The starting design was a nanobody set against the helical surface of a bacterial plasmid stabilization protein, with its CDR3 loop reaching the target's N-terminal strand.

Target: MIEIVWGPRFKRAYKKKLKQYPEIKQQLSAALNLFAKNPYHPLLKTHKLGGPLKWNYAFSLGYDLRVVFKFLDKEEVFLETIGTHEEVY

Starting binder: QVQLQESGGGLVQAGGSLRLSCAASGSTSSIYGMGWYRQAPGKLRELVAAIFSDGSTIYADSVKGRFTISRDNAKNTVYLQMNSLKAEDTAVYYCNAELVGPSLFEVYWGQGTQVTVSS

Predicted structure:
Amino acid sequence: MIEIVWGPRFKRAYKKKLKQYPEIKQQLSAALNLFAKNPYHPLLKTHKLGGPLKWNYAFSLGYDLRVVFKFLDKEEVFLETIGTHEEVY
Amino acid sequence: QVQLQESGGGLVQAGGSLRLSCAASGSTSSIYGMGWYRQAPGKLRELVAAIFSDGSTIYADSVKGRFTISRDNAKNTVYLQMNSLKAEDTAVYYCNAELVGPSLFEVYWGQGTQVTVSS
């Protein structure tokens, strides 16, 4: 199982999404359960980012939302932020 | 692993006040946030207010200035003070808790308590 650390920027972004997107709690819970078992589960659409974000990856939650993260090691990840396509890229 | 018990709902005249309570029990050490959602008939469930372990709070725009969320950390209980109640505040109010740990993100809901605001 992958260990998942919530970063301070991720926490702030998540709180902002709570007002706009009431179902985000259930979507995030479902996605993190899949992610902890397999970061590359097909439903997550996990992919590596480029340019200034070349050390980061993203996975999808639901319509237009994604989580940006980085690996701390083989079994541990750090969540950087959450947002829409426009907010993240 | 966490149980949530709401109390304090009821019938109240418009302009009146109610105080909701939600007590959390069980494995409460990982609670990151607690709060209140509400759902009126035929509407989607919406956030009302939330309070987090760092003390920060969030309010829906429709309740800001009228509702206040607070927490008694010793009792793992959150309160929602609802003042200047309006007919549109009529709904079932659900307590919610979220737990965050290294491999853990769990969301718990209470059974709900009815708030009815009559004119």
């Amino acid at each position: 199982m992958i260990e998942i650390v919530w970063g301070p920027r991720f926490k702030r972004a998540y709180k902002k999404k709570l007002k706009q997107y009431p179902e985000i709690k259930q979507q995030l819970s479902a996605a993190l359960n899949l992610f902890a078992k397999n970061p590359y589960h097909p439903l997550l659409k996990t992919h590596k980012l480029g340019g200034p974000l070349k050390w980061n990856y993203a996975f999808s939650l639901g319509y237009d939302l994604r989580v940006v993260f980085k690996f701390l090691d083989k079994e541990e990840v750090f969540l950087e932020t959450i947002g829409t396509h426009e907010e993240v890229y | 692993q966490v149980q949530l018990q709401e109390s304090g709902g009821g019938l109240v005249q418009a302009g009146g006040s109610l105080r909701l309570s939600c007590a959390a029990s069980g494995s409460t050490s990982s609670i990151y946030g607690m709060g209140w959602y509400r759902q009126a008939p035929g509407k989607l469930r919406e956030l009302v207010a939330a309070i987090f372990s760092d003390g920060s709070t969030i309010y829906a725009d429709s309740v800001k200035g009228r509702f206040t969320i607070s927490r008694d950390n010793a009792k793992n209980t959150v309160y929602l003070q609802m003042n200047s109640l309006k007919a549109e505040d009529t709904a079932v109010y659900y307590c919610n808790a979220e737990l965050v740990g290294p491999s853990l993100f769990e969301v718990y809901w209470g059974q709900g308590t009815q708030v009815t605001v009559s004119s």

Residues are numbered sequentially along each chain, without an antibody numbering scheme. The binder's CDR1, CDR2 and neighboring framework lay along the target's Lys11, Lys15, Leu18 and Lys19, while CDR3 met its Trp6, Tyr14 and Lys25. All structures and binding changes here were predicted by computation rather than observed.

## Candidate 1

Mutating aspartate 54 to isoleucine and phenylalanine 105 to proline sharply lowered predicted affinity relative to the starting design, the current lead. No reliable pose emerged. The binder's Asp54 had formed a salt bridge with target Lys15, and its Phe105 had nestled among target Trp6, Leu28, Ser29 and Leu32. Either loss could have mattered.

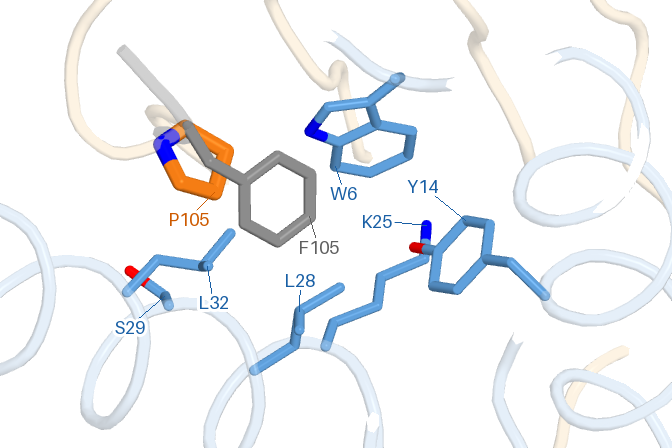
Phenylalanine 105 to proline, overlaid on the earlier pose near target Trp6, Leu28 and Leu32, with the old side chain gray, the new orange and target residues blue. Each close-up shows one of several predicted models, with close polar atoms joined by dashes; the text goes by what most predictions agree on, which may be fewer bonds.

## Candidate 2

With tyrosine 59 changed to tryptophan and glutamate 98 to valine, the binder was predicted to fall far below the current lead. Its placement became uncertain. Tyr59 had only grazed target Lys19, but Glu98 had hydrogen-bonded to target Tyr14 and paired with target Lys25, making it the likelier loss.

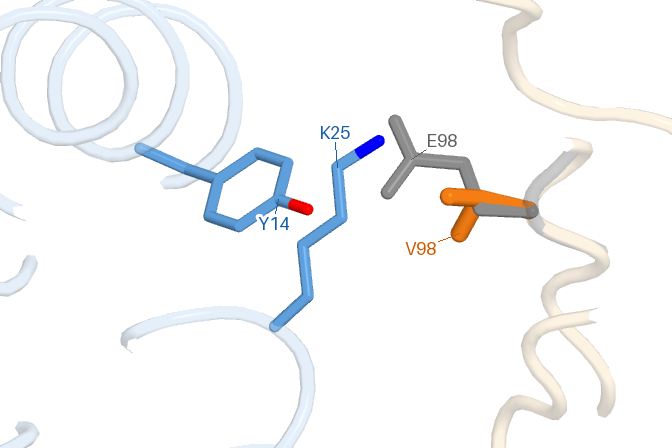
Glutamate 98 to valine, overlaid on the earlier pose beside target Tyr14 and Lys25.

## Candidate 3

The tyrosine 59 to asparagine, serine 103 to glycine variant was dropped, with weaker predicted binding. Position 59 stayed peripheral, while glycine, lacking a hydroxyl, gave up Ser103's hydrogen bond to the backbone of target Ile2. The binder's Phe105 also lost its backbone bond to target Ser29, suggesting a loosened CDR3.

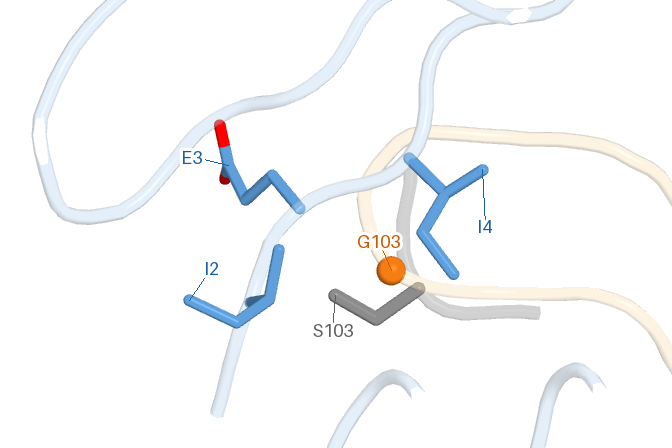
Serine 103 to glycine beside target Ile2, Glu3 and Ile4.

## Candidate 4

Predicted affinity held about level after mutating proline 102 to leucine. Leucine kept proline's contact with target Glu3 and added a backbone hydrogen bond to target Ile4. That brought no clear benefit, and proline stayed.

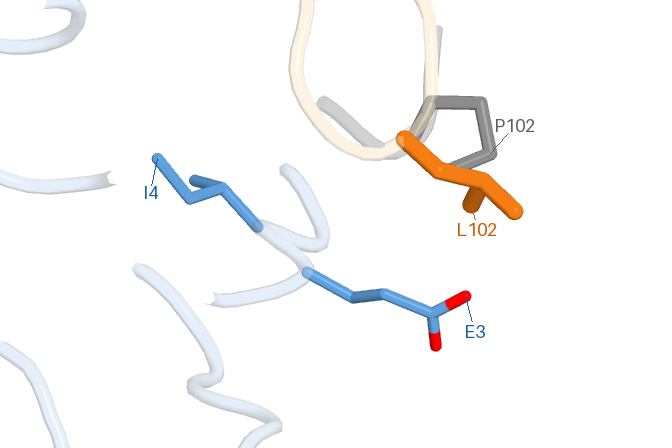
Proline 102 to leucine beside target Glu3 and Ile4.

## Candidate 5

With valine 100 changed to isoleucine, the binder outperformed the current lead in the predictions and replaced it. Both residues rested against target Trp6 in CDR3's contact patch. Isoleucine's extra carbon probably covered more of that large nonpolar ring.

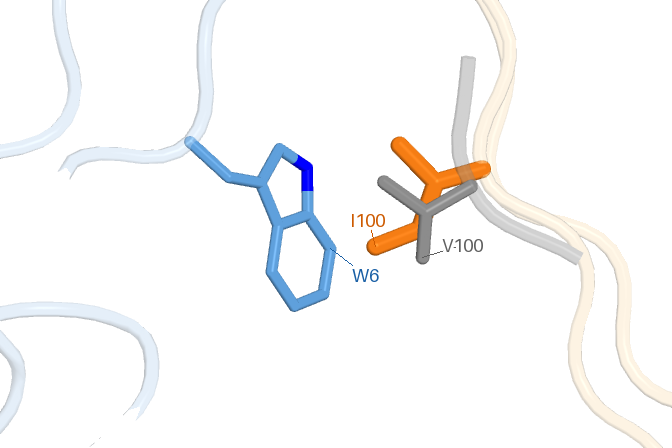
Valine 100 to isoleucine beside target Trp6.

## Candidate 6

The glutamate 98 to isoleucine variant was discarded, with far weaker predicted binding. It had no dependable pose. This lone mutation isolated position 98: a hydrocarbon side chain can neither hydrogen-bond to target Tyr14 nor balance the charge of target Lys25, which likely explains the collapse.

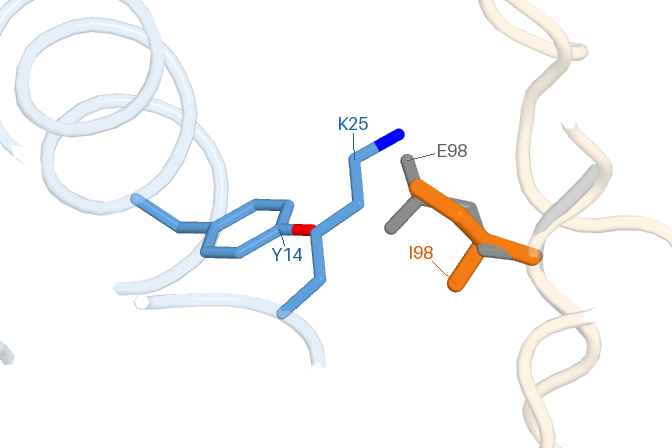
Glutamate 98 to isoleucine, overlaid on the earlier pose beside target Tyr14 and Lys25.

## Candidate 7

Predicted affinity fell steeply after mutating tyrosine 32 to glutamate, tyrosine 59 to serine and asparagine 96 to glutamate. Glu96 traded a hydrogen bond to target Lys25 for a salt bridge, but position 32, in CDR1, lost its hold on target Lys11. Ser59 remained marginal. Adding acids near lysines was evidently not enough.

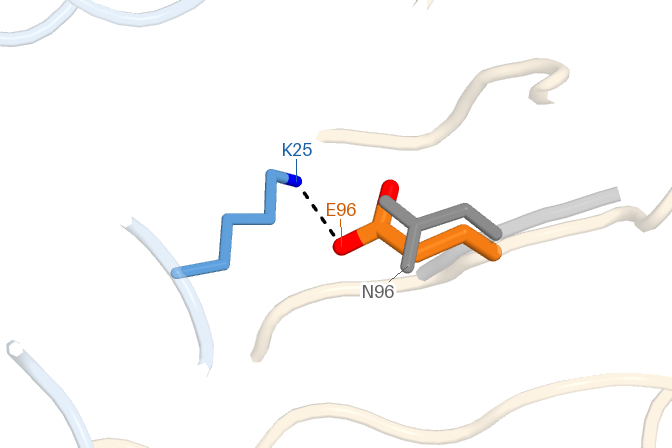
Asparagine 96 to glutamate beside target Lys25.

## Candidate 8

With tyrosine 59 changed to tryptophan and phenylalanine 105 to tyrosine, the binder was expected to trail the current lead badly. Tyr105 kept the old contacts and added a hydrogen bond to target Tyr14, while Trp59 only brushed target Lys19. The binder's Leu47 and Phe52 left target Leu18, though Ile58 reached it. The contacts did not reveal which mutation was responsible.

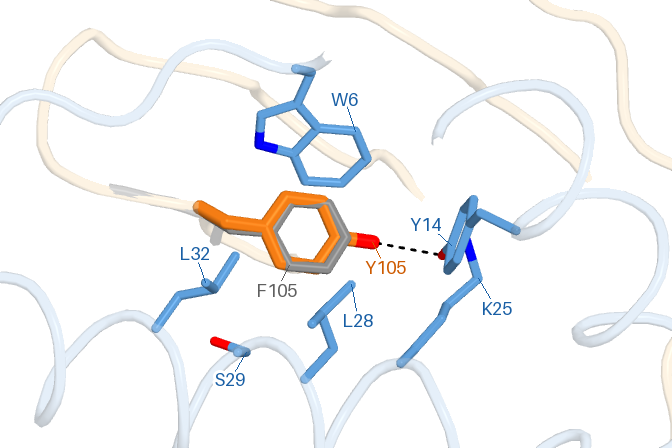
Phenylalanine 105 to tyrosine among target Trp6, Tyr14, Leu28 and Leu32.

## Candidate 9

The tyrosine 32 to phenylalanine, leucine 104 to glutamine variant was kept, its stronger predicted binding making it the current lead. Where Tyr32 had touched target Lys11, Phe32 also reached target Tyr14 and Lys15. Removing the hydroxyl may have let the ring settle against the lysines' nonpolar stems. Gln104 only skimmed target Asn33, but the two mutations were not tested apart.

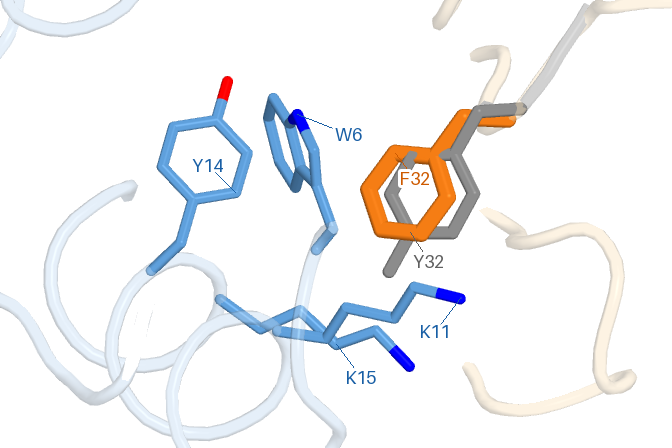
Tyrosine 32 to phenylalanine near target Lys11, Tyr14 and Lys15.

## Candidate 10

Mutating phenylalanine 52 to tyrosine and aspartate 54 to glutamine greatly reduced predicted affinity. The binder could not be placed with confidence. In CDR2, Phe52 had lain against target Lys15 and Leu18. Tyrosine preserved a ring, but neutral glutamine could not reproduce Asp54's salt bridge to that lysine.

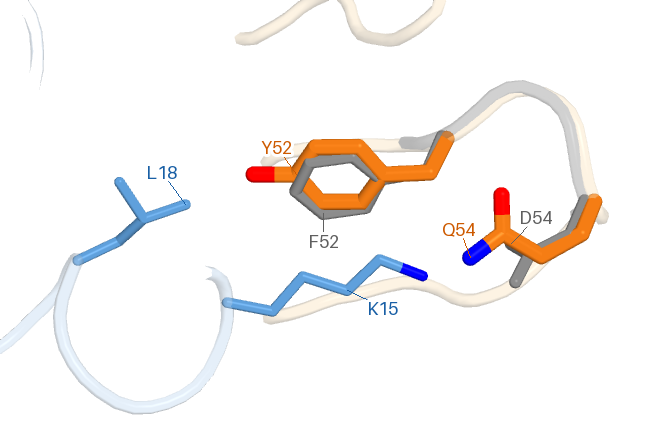
Phenylalanine 52 to tyrosine and aspartate 54 to glutamine, overlaid on the earlier pose near target Lys15 and Leu18.

## Candidate 11

With phenylalanine 52 changed to tyrosine, threonine 57 to isoleucine and leucine 99 to valine, the binder was predicted to beat the current lead and took its place. Tyr52 still covered target Lys15 and Leu18, and positions 57 and 99 made no lasting target contact, so the contacts left the gain unexplained. Tyrosine's acceptability here pointed to the loss of Asp54 as the previous candidate's problem.

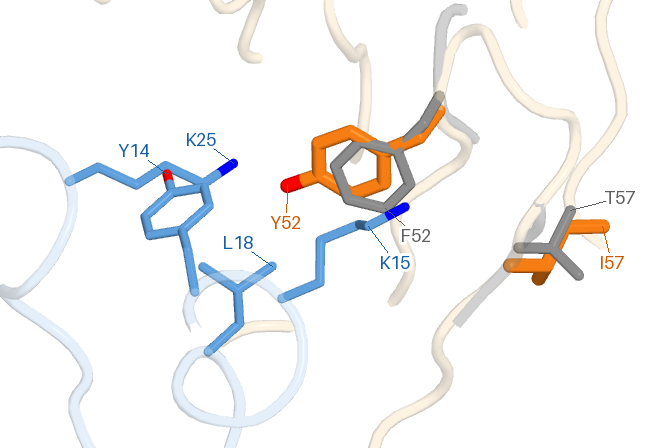
Phenylalanine 52 to tyrosine and threonine 57 to isoleucine, with target Lys15 and Leu18.

## Candidate 12

The glutamate 98 to glutamine, proline 102 to histidine variant was rejected, with much poorer predicted binding. No trustworthy pose remained. Glutamine keeps glutamate's shape without its charge, suggesting that the salt bridge to target Lys25 mattered. Histidine might also have disturbed position 102's backbone bond to target Ile4, present in the current lead.

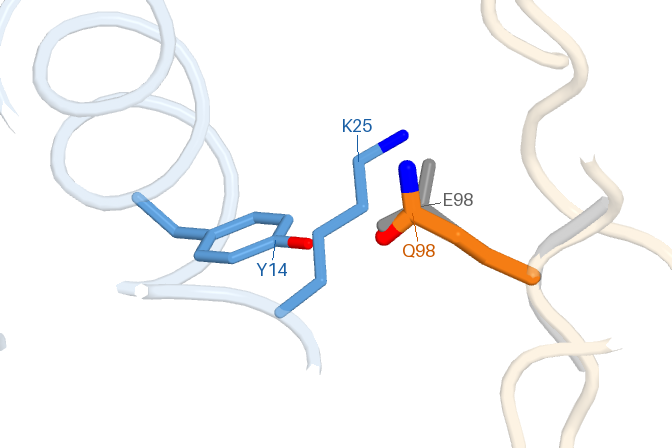
Glutamate 98 to glutamine, overlaid on the earlier pose beside target Tyr14 and Lys25.

## Candidate 13

Predicted affinity dropped heavily after mutating tyrosine 52 to glutamate and proline 102 to methionine. The pose was unresolved. Since position 102 had tolerated leucine, the likelier cause was replacing the ring beside target Leu18 with a charge, even with target Lys15 nearby.

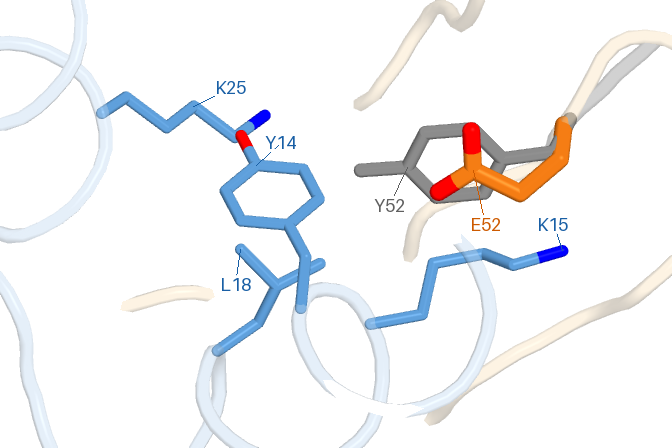
Tyrosine 52 to glutamate, overlaid on the earlier pose near target Lys15 and Leu18.

## Candidate 14

With tyrosine 52 changed to histidine, the binder fell well short of the current lead in predicted binding. It found no convincing position. Histidine's smaller, more polar ring was probably a poor cover for target Leu18 and the stem of target Lys15.

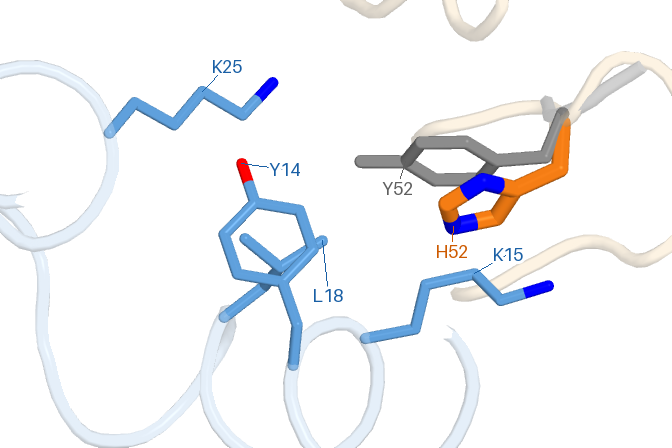
Tyrosine 52 to histidine, overlaid on the earlier pose near target Lys15 and Leu18.

## Candidate 15

The asparagine 96 to leucine, glutamate 98 to glycine, isoleucine 100 to leucine variant was dropped, with far lower predicted affinity. Its pose was unreliable. The mutations removed the polar groups holding target Lys25 and Tyr14 and reshaped the side chain at target Trp6. Losing Glu98 alone might have sufficed.

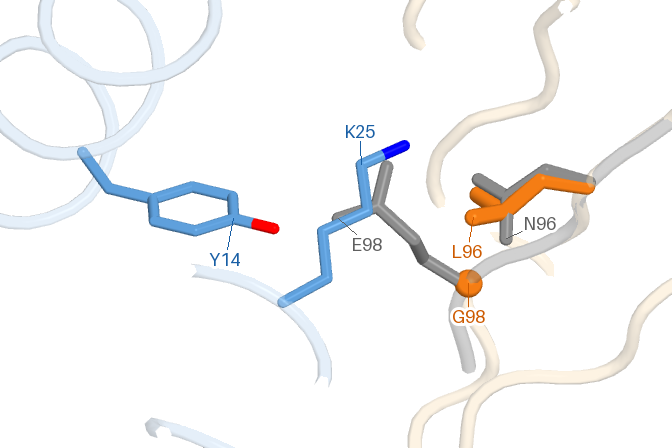
Glutamate 98 to glycine and asparagine 96 to leucine, overlaid on the earlier pose beside target Tyr14 and Lys25.

## Candidate 16

Mutating tyrosine 52 to phenylalanine, isoleucine 100 to proline and proline 102 to serine cut predicted affinity severely. All three positions kept their partners, so the contacts offered little explanation. Phe52 had served in earlier leads, which cast suspicion on CDR3, where moving a proline may have strained the loop.

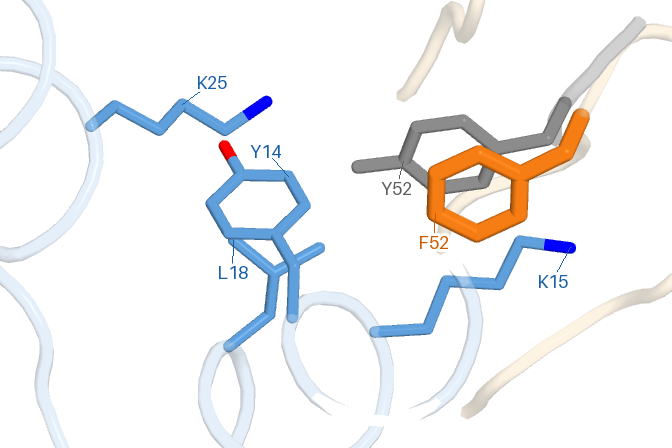
Tyrosine 52 to phenylalanine near target Lys15 and Leu18.

## Candidate 17

With aspartate 54 changed to glycine, serine 103 to tryptophan and phenylalanine 105 to arginine, the binder was predicted to lag far behind the current lead. No credible pose survived. The side chains that had bonded to target Lys15 and Ile2 were gone, and a charge replaced the ring beside target Trp6, Leu28 and Leu32. Any of these could have been costly.

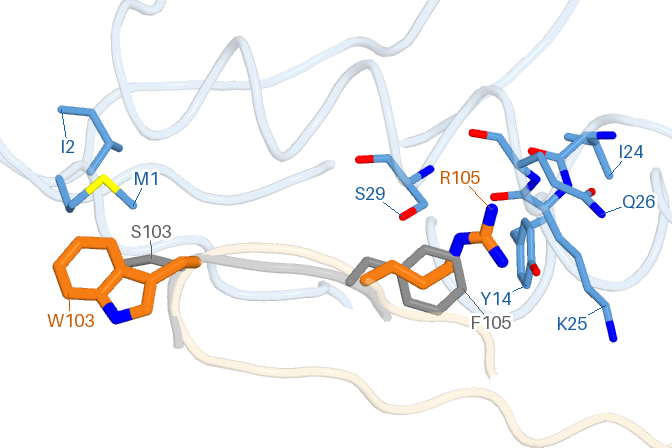
Phenylalanine 105 to arginine and serine 103 to tryptophan, overlaid on the earlier pose near target Ile2, Lys25 and Ser29.

## Candidate 18

The phenylalanine 32 to leucine, serine 56 to tyrosine, serine 103 to glycine variant was set aside, with much weaker predicted binding. Leu32 touched target Trp6 instead of Lys11 and Tyr14. Tyr56 leaned on target Lys15 without serine's hydrogen bond, and Gly103 again lost the bond to target Ile2. The losses may have added up.

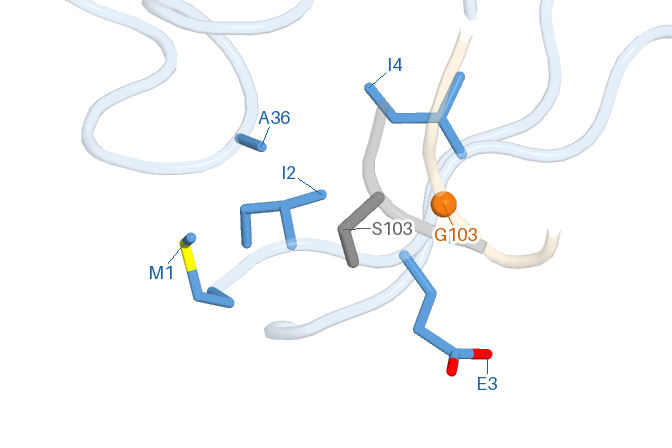
Serine 103 to glycine near target Ile2, Glu3 and Ile4.

## The final design

Candidate 11 was the best overall, with a confidently modelled interface and far stronger predicted binding than the start. It carried the new binder residues Phe32, Tyr52, Ile57, Val99, Ile100 and Gln104.

Final binder: QVQLQESGGGLVQAGGSLRLSCAASGSTSSIFGMGWYRQAPGKLRELVAAIYSDGSIIYADSVKGRFTISRDNAKNTVYLQMNSLKAEDTAVYYCNAEVIGPSQFEVYWGQGTQVTVSS

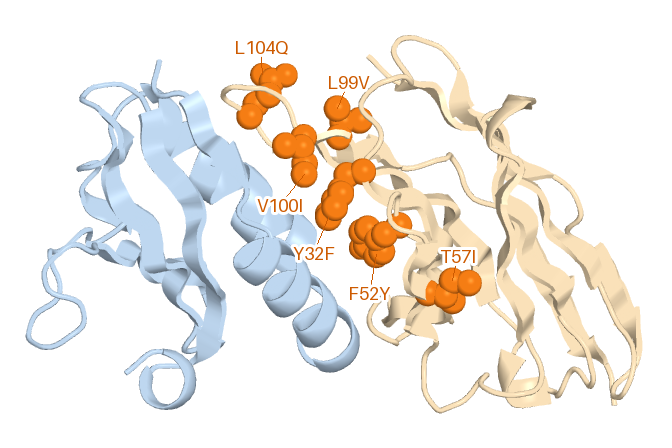
The final complex, with the target pale blue, the binder pale orange and side chains that differ from the start as orange spheres.

The predictions favored a binder that met this target's lysines with well-placed acids and covered the nonpolar surface between them. Single mutations gave the clearest evidence: glutamate at binder position 98 for target Tyr14 and Lys25, isoleucine over valine at 100 for target Trp6, and tyrosine over histidine at 52 for target Lys15 and Leu18, where phenylalanine also served.

Combined mutations suggested keeping the binder's Asp54 for target Lys15, Phe32 against target Lys11 and Tyr14, Ser103 for the target's Ile2 backbone, and Phe105 among target Trp6, Leu28 and Leu32. The predictions disfavored removing the acids at 54 and 98, replacing the contacting rings with charged side chains, and giving up the serines' hydrogen bonds.